Mutating an antibody Fv against ribosomal protein bS20

The target was bS20, a protein of the small ribosomal subunit, from the PVC group of bacteria. All structures and outcomes described here are computed predictions, and none was checked by experiment.

Target sequence: MPNIKSAKKRLLTSEKSRQGNKSVKSRITTTRRKFISAVAGDDKTAADAAFGTFCSALDKGVKRGAIKKNNANRRKSRAAARLSSGFAA

Starting Fv: VH: EVQLLESGPELVRLGASVKVSCKASGYNFDYATFYWVKQSHGKSLEWIGYIFAVGNFTSYNQKFKGKATLTVDKSSSTAFMHLNSLTSEDSAVYYCARFFLDIESDEDFLYWGQGTSVTVSS VL: DIVMTQAAPSVPVTPGESVSISCRSSKSLLDDDGDRLLYWFLQRPGQSPQLLIYRASNRASGVPDRFSGSGSGTAFTLRISKVEAEDVGVYYCMQIYEEPYTFGGGTKLDVK

Co-folded model of the target and the binder:
């Protein structure tokens, strides 16, 4: 007879992981939008801060297993390249 | 215009180290993203890694971890690649390349340096 | 690692003809924004690489309109219409979708 306590614990742990990953992915999306907006503006300090916040959200996503490291690195690389163009000269 | 000028050819001994430089001009260095690429004997290209001047974030191809170290010096607008413990397999042309995206035109730019030949001799 | 395959190591061509160069990736290069992260370069003899096509289908600034890129999923094509003598060199595809970034083996365009 299977251990019902153990099966219930695994179900609850899985649901917590899904909810946590959803929140982390939402944060990644929100910080990306803010970063793109900030680069379109003319405030270098705000754009630098938004870049840092977006990269931090990606790092947390990797730690939580919500996204893979290669996904995070790809997004960081493309964000850095956007920042480079927005404040040339 | 964006220009990348790499340091000149290097002839070095087995086990020595070399530092290749990549001087950028014609744009704001503070936000540059630099790729480093190896090309052996008219073979295909291998990505070594990249570095963002903003934040000094680096990422390496696992094959080159421990072999290559990427740095930037903003005061001289120069990116560097340090290769240690050189062997004959490190003999190659090494390119730096600058990658950026123009937000207004949604255009990608990738400019290449002229290449630095490194020859490792016994 | 994503394997980039250029099946043809060389293609002979006569000036004025058109040619297609193929590149295949071992997995999709489509990112979250809908961009295909596939790039084409030309390396002329004795020169460093030059960007021709970015994100699969976009011609880089200063590249003649006889160059065009297409493809979806894992199969990509560089087309050169009305080939000119200056088009001689080795053509590489590269992906920046997933580290380590990887290049195809190259296709030499042998202009006669």
């Amino acid at each position: 007879m299977p251990n019902i306590k153990s099966a219930k614990k695994r179900l609850l742990t899985s649901e917590k992981s899904r909810q946590g990953n959803k929140s982390v992915k939402s944060r990644i999306t929100t910080t990306r939008r803010k970063f793109i907006s900030a680069v379109a503006g003319d405030d270098k300090t705000a754009a630098d801060a938004a870049f840092g916040t977006f990269c931090s959200a990606l790092d947390k996503g990797v730690k939580r297993g919500a996204i893979k490291k290669n996904n995070a690195n790809r997004r960081k690389s493309r964000a850095a390249a956007r920042l480079s163009s927005g404040f040339a000269a | 215009e964006v220009q990348l000028l790499e340091s000149g050819p290097e002839l070095v001994r087995l086990g020595a180290s070399v530092k290749v430089s990549c001087k950028a001009s014609g744009y704001n260095f503070d936000y540059a993203t630099f790729y480093w690429v190896k090309q052996s004997h008219g073979k295909s290209l291998e990505w070594i890694g990249y570095i963002f001047a903003v934040g000094n974030f680096t990422s390496y191809n696992q094959k080159f971890k421990g072999k290559a170290t990427l740095t930037v010096d903003k005061s001289s607008s120069t990116a560097f690649m340090h290769l240690n413990s050189l062997t004959s397999e490190d003999s190659a042309v090494y390119y730096c390349a600058r990658f950026f995206l123009d937000i207004e035109s949604d255009e990608d730019f990738l400019y290449w340096g002229q290449g630095t030949s490194v020859t490792v001799s016994s | 690692d994503i394997v980039m395959t250029q099946a043809a190591p060389s293609v002979p061509v006569t000036p004025g003809e058109s040619v297609s160069i193929s590149c295949r990736s071992s997995k999709s290069l489509l990112d979250d924004d809908g961009d295909r992260l596939l790039y084409w370069f030309l390396q002329r003899p004795g020169q460093s690489p030059q960007l021709l096509i970015y994100r699969a289908s976009n011609r880089a600034s200063g590249v003649p309109d006889r160059f065009s890129g297409s493809g979806s999923g894992t199969a990509f094509t560089l087309r050169i219409s009305k080939v000119e003598a200056e088009d001689v060199g080795v053509y590489y595809c590269m992906q920046i979708y997933e580290e380590p970034y990887t290049f195809g083996g190259g296709t030499k365009l042998d202009v006669k």

Antibody residues carry H: or L: for the heavy or light chain, and target residues have no prefix. Numbering runs sequentially along each chain.

The starting design sat mainly on the target's helical stretch from Asn70 to Gly86. In CDR-H1, H:Tyr31 lay against Lys44, Asp48, Leu83, Ser84 and Phe87. CDR-H2 covered Ser77 and Ala80, while CDR-H3 rested on Ala81 and its neighbors. Aspartates of CDR-L1 formed salt bridges with Arg32, Arg75 and Arg78. Each variant was made from the best design so far, called the parent, and compared with it.

1. H:Phe52→Arg + H:Leu101→Phe + L:Asp35→Ser reduced predicted binding. In the parent, H:Phe52 lay on Lys76, Ser77 and Ala80, H:Leu101 on Arg78, Ala81 and Arg82, and L:Asp35 paired with Arg78. The variant could not be placed reliably, but adding a positive charge and removing a negative one probably suited this basic helix poorly.

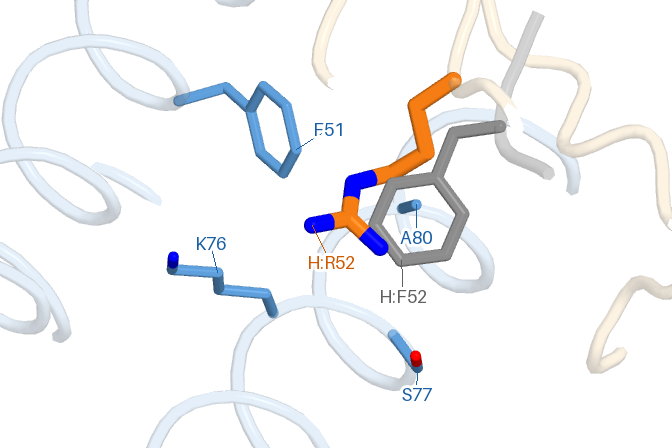
H:Phe52→Arg is shown near Lys76, Ser77 and Ala80, with the old side chain gray, the new one orange and target residues blue. Dashes in these pictures mark polar contacts in a single prediction; the description keeps to bonds found in a majority of the models.

2. H:Tyr27→Ser + H:Tyr31→Ile was disfavored by the calculation. H:Tyr27 had only grazed Ser84, whereas H:Tyr31 had packed broadly and hydrogen-bonded to Asp48. The new contacts were uncertain, though isoleucine's lack of a ring and hydroxyl offered a plausible explanation.

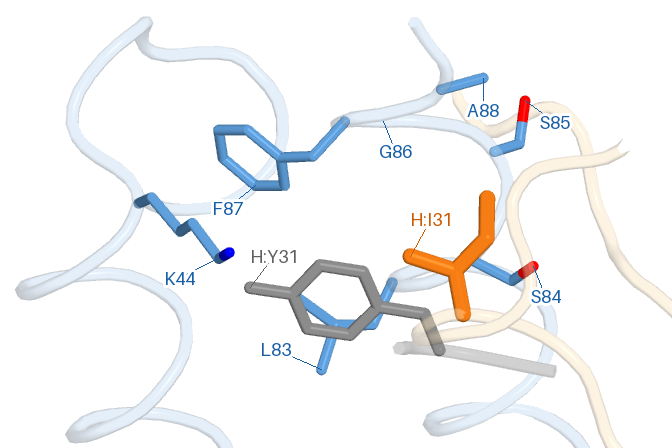
H:Tyr31→Ile is overlaid on the parent's pose near Lys44, Leu83, Ser84 and Phe87.

3. With H:Phe100→Ser + L:Asp32→Tyr + L:Tyr97→Phe, predicted affinity fell. H:Phe100 had brushed the helix, L:Asp32 had paired with Arg75, and L:Tyr97 in CDR-L3 had held Arg74 through packing and a backbone hydrogen bond. No dependable structure emerged, but losing the charge opposite Arg75 may have contributed.

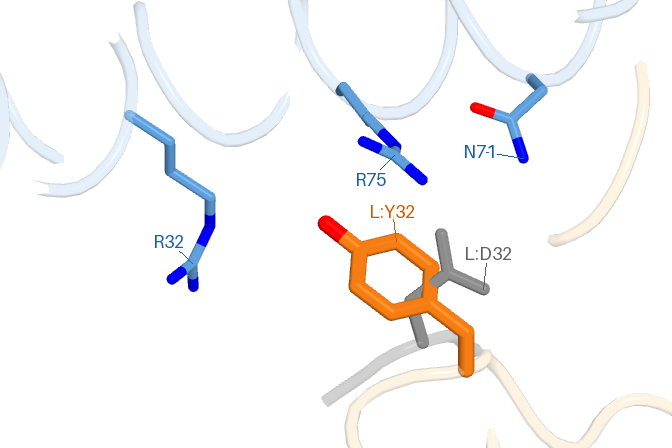
L:Asp32→Tyr is overlaid on the parent's pose beside Arg32, Asn71 and Arg75.

4. H:Glu104→Tyr improved predicted binding, and the variant became the parent. This CDR-H3 glutamate had made no lasting contact with the target. The tyrosine just reached Ala40, while L:Glu99 lost its hydrogen bond to Asn73. These contacts did not explain the gain.

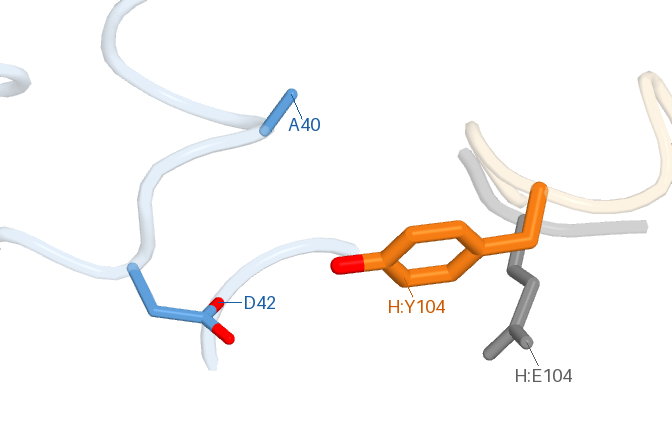
H:Glu104→Tyr is shown with Ala40 and Asp42.

5. H:Tyr27→Phe + H:Asp30→Gly + H:Tyr31→His was predicted to destabilize the complex greatly. In the parent, H:Tyr27 rested on Ala88, H:Asp30 formed a salt bridge with Lys44, and H:Tyr31 bonded to Asp48. The variant's placement was unresolved. Glycine removes the charge and histidine offers a smaller ring, so CDR-H1 may have lost much of its grip.

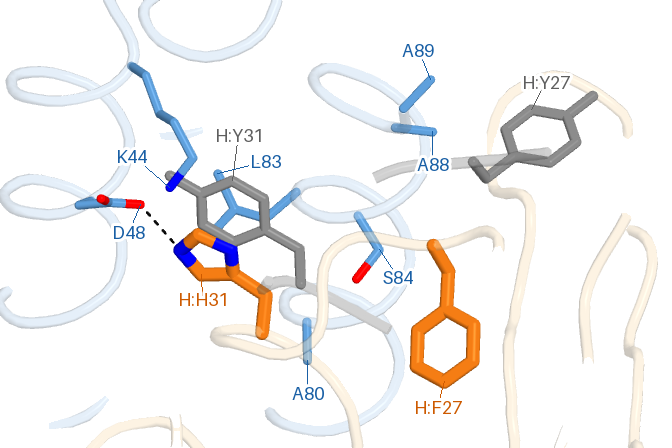
H:Tyr31→His and H:Tyr27→Phe appear with Lys44, Asp48, Ser84 and Ala88.

6. After H:Tyr31→Trp + L:Glu99→His, predicted affinity fell sharply. L:Glu99 had only skimmed Asn70 and Asn73, making the well-packed H:Tyr31 the likelier source of the loss. Tryptophan may have been too bulky between Asp48 and Leu83, although there was no trustworthy pose to confirm it.

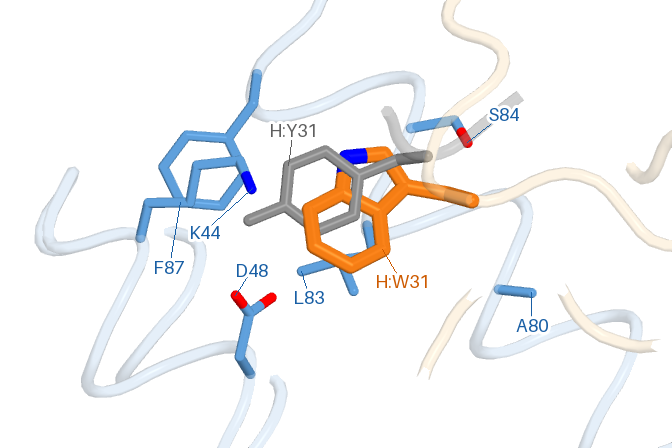
H:Tyr31→Trp is shown among Lys44, Asp48, Leu83 and Ser84.

7. H:Leu101→Val + L:Asp33→Glu was strongly disfavored by the calculation. H:Leu101 had combined helix packing with backbone hydrogen bonds to Ala81 and Ser85, and L:Asp33 had paired with Arg32. Both mutations alter reach while keeping the side chain's character. With no reliable model of the complex, the size of the loss went unexplained.

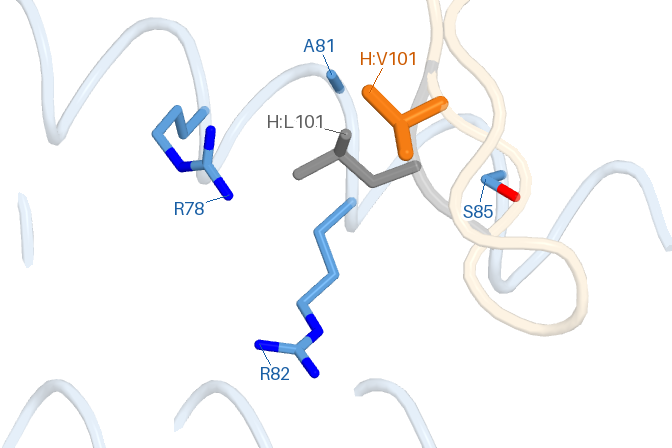
H:Leu101→Val is shown against Arg78, Ala81, Arg82 and Ser85.

8. With H:Thr33→Val + H:Phe52→Met + H:Glu107→Asp, predicted affinity rose, and all three were carried forward. H:Val33 packed against Ala80 and Ala81, which threonine had hardly reached. Trading a hydroxyl for a methyl plausibly suited this nonpolar patch, though that mutation was not tested alone. H:Met52 retained only Ser77 of the ring's partners, and H:Asp107, like the glutamate, made no steady contact. Nearby, H:Tyr27 gained Ser85, H:Asn28 moved from Phe87 to Ser84, and H:Tyr31 gave up packing with Lys44 and Phe87.

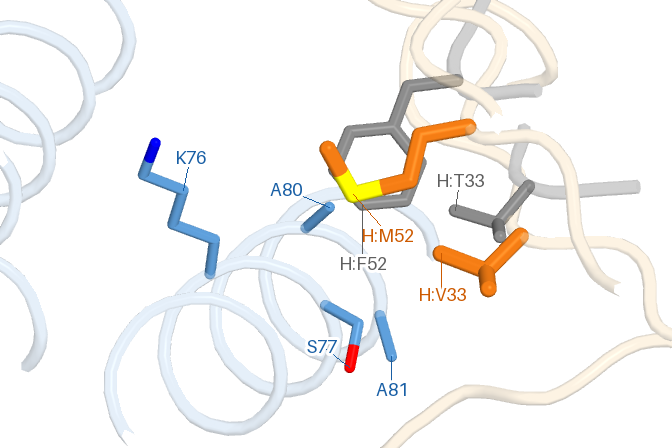
H:Phe52→Met and H:Thr33→Val appear with Lys76, Ser77, Ala80 and Ala81.

9. H:Phe57→Tyr + H:Asp102→Phe + H:Asp106→Lys made the Fv much less likely to bind, by the model. In the parent, H:Phe57 leaned on Asn73, H:Asp102 lightly touched Arg82 and Ser85, and H:Asp106 formed a salt bridge with Arg82. The new geometry was uncertain, but lysine could have turned that attraction into repulsion.

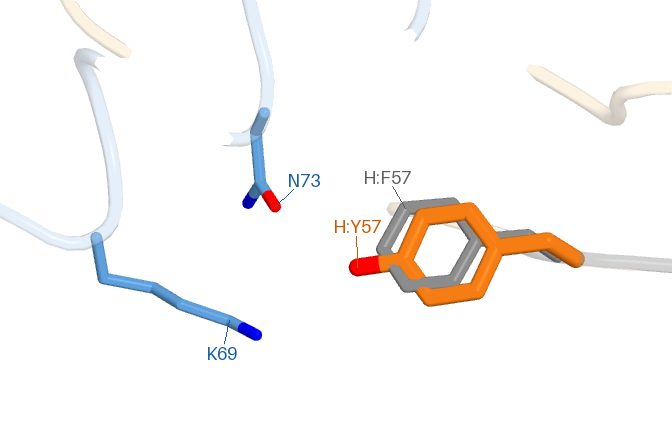
H:Phe57→Tyr is overlaid on the parent's pose near Lys69 and Asn73.

10. H:Met52→Gln + H:Phe99→Val greatly reduced predicted binding. The methionine had covered Ser77, and the CDR-H3 phenylalanine had covered Arg78 and Ala81. A more polar residue and a much smaller one probably weakened packing along the helix, though the variant yielded no convincing arrangement.

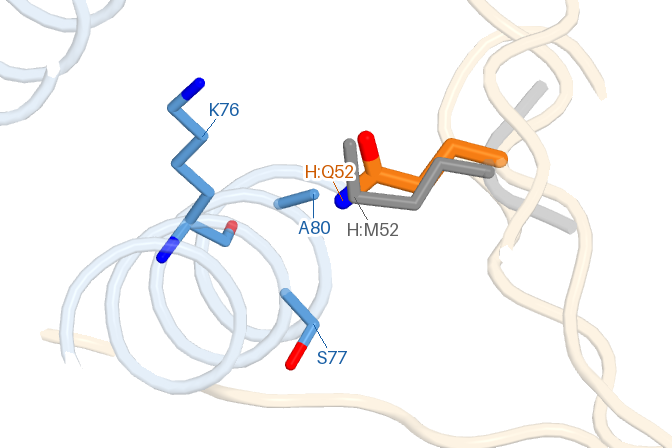
H:Met52→Gln is overlaid on the parent's pose beside Lys76, Ser77 and Ala80.

11. H:Ala32→Gly + H:Ile103→Pro + L:Asp33→Glu left predicted binding essentially unchanged, so the parent was retained. H:Gly32 grazed Ser84 as alanine had. H:Pro103 kept the packing with Val39, Ser85 and Gly86, and added packing and a backbone hydrogen bond with Arg82. The light-chain salt bridge switched from Arg75 to Arg32. Packing lost by H:Asn28 and H:Tyr31 may have offset any gain.

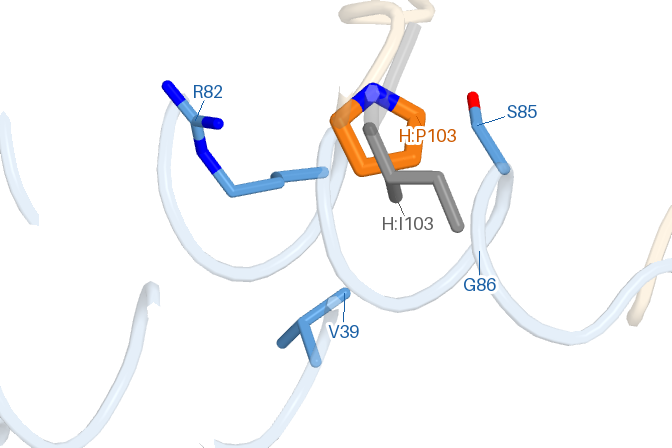
H:Ile103→Pro is shown with Val39, Arg82, Ser85 and Gly86.

12. For H:Tyr31→Ile + H:Asp102→Glu, predicted affinity fell steeply. H:Asp102 had been marginal, while H:Tyr31 had bonded to Asp48 and nestled against Phe51, Ala80, Leu83 and Ser84. No clear binding mode resulted. As in variant 2, removal of the tyrosine was the main suspect.

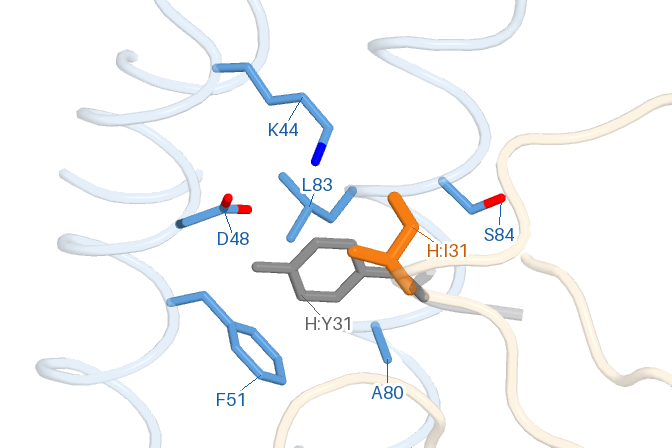
H:Tyr31→Ile is shown among Asp48, Phe51, Ala80, Leu83 and Ser84.

13. H:Asn28→Asp + H:Met52→Phe + H:Ile103→Pro was predicted to destabilize the complex severely. H:Asn28 had engaged Ser84, H:Met52 had met Ser77, and H:Ile103 had lain against Val39, Ser85 and Gly86. The phenylalanine and proline had each been tolerated before, pointing to the new aspartate or to the combination. The modelled pose was too uncertain to say more.

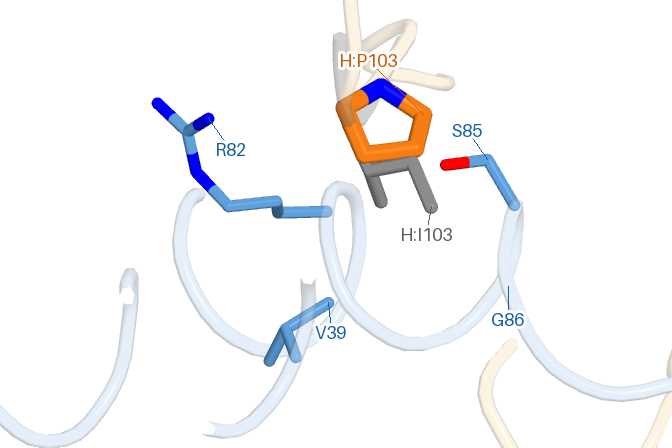
H:Ile103→Pro is overlaid on the parent's pose near Val39, Arg82, Ser85 and Gly86.

14. H:Leu101→Val + L:Ile96→Ser greatly improved predicted binding and gave the new parent. Valine preserved leucine's packing and backbone bonds, and L:Ser96 brushed Arg74 as isoleucine had. Elsewhere, H:Tyr31 regained Lys44, H:Met52 reached Ala80, and H:Asp106 added a backbone hydrogen bond to Arg78, while H:Tyr27 and H:Asn28 lost contacts with Ser85 and Ser84. The smaller side chains may have let the loops settle differently. The same valine had been part of the strongly disfavored variant 7, so its partner mutation or the parent apparently mattered.

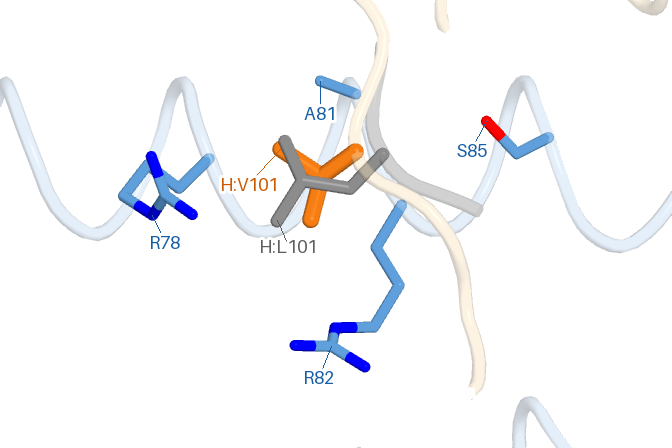
H:Leu101→Val appears beside Arg78, Ala81, Arg82 and Ser85.

15. H:Tyr31→Phe + H:Ile103→Glu was heavily disfavored by the calculation. H:Tyr31 had hydrogen-bonded to Lys44 and Asp48, which a phenylalanine side chain cannot do. Glutamate put a charge where isoleucine had packed against Val39, Arg82, Ser85 and Gly86. Either could have been responsible, and the variant had no credible pose to inspect.

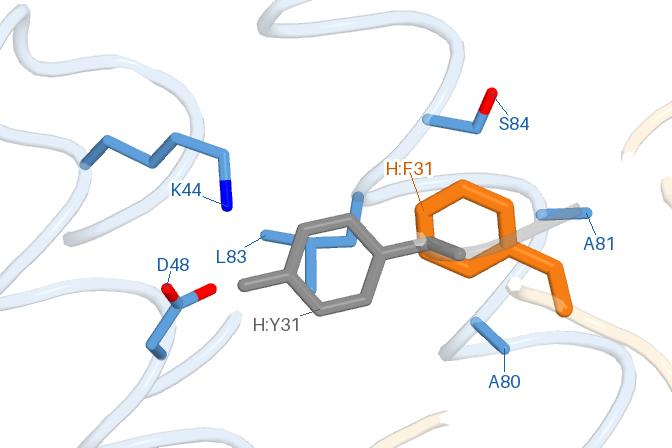
H:Tyr31→Phe is shown with Lys44, Asp48, Leu83 and Ser84.

16. With H:Asn28→Ser, predicted affinity stayed about level, and the parent was kept. Serine retained the backbone hydrogen bond to Ser84 but lost asparagine's contacts with Phe87 and Ala88. Elsewhere, CDR-L1 gained hydrogen bonds to Asn71 as CDR-H2 lost contacts with Asn73 and Lys76. The asparagine's hold on the target's terminal loop seemed dispensable, or else was compensated.

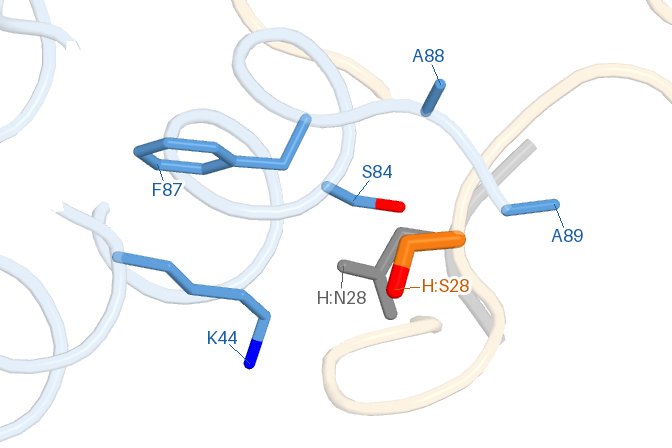
H:Asn28→Ser is shown near Ser84, Phe87 and Ala88.

The best design was variant 14, with predicted binding far better than at the start and a confidently modelled interface. It carried H:Thr33→Val + H:Phe52→Met + H:Leu101→Val + H:Glu104→Tyr + H:Glu107→Asp + L:Ile96→Ser.

Final Fv: VH: EVQLLESGPELVRLGASVKVSCKASGYNFDYAVFYWVKQSHGKSLEWIGYIMAVGNFTSYNQKFKGKATLTVDKSSSTAFMHLNSLTSEDSAVYYCARFFVDIYSDDDFLYWGQGTSVTVSS VL: DIVMTQAAPSVPVTPGESVSISCRSSKSLLDDDGDRLLYWFLQRPGQSPQLLIYRASNRASGVPDRFSGSGSGTAFTLRISKVEAEDVGVYYCMQSYEEPYTFGGGTKLDVK

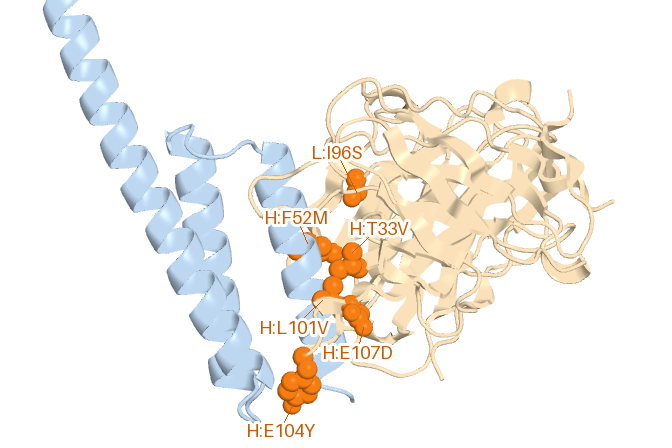
The whole final complex is shown with the target pale blue, the binder pale orange and the side chains that differ from the start as orange spheres.

Against this target, the predictions favored a nonpolar center on the helix around Ala80 and Ala81, supplied by H:Val33, H:Met52, H:Phe99 and H:Val101, the last also bonding through its backbone. H:Ile103 extended the packing to Val39. Beside this center they favored H:Tyr31, whose ring and hydroxyl suited the site formed by Lys44, Asp48, Leu83 and Ser84. Every variant that replaced it fared worse, although each carried other mutations too.

The favored design also met the target's arginines with acidic side chains: H:Asp106 and H:Asp108 at Arg78, H:Asp106 at Arg82, L:Asp31 at Arg74 and L:Asp33 at Arg75. H:Asp30 did the same for Lys44. At the edge, serine was tolerated in place of H:Asn28, and H:Tyr104 was preferred to glutamate. On the evidence of combined mutations, the predictions argued against replacing H:Tyr31, shrinking H:Phe99, removing salt-bridging aspartates, or placing positive charges against the basic helix.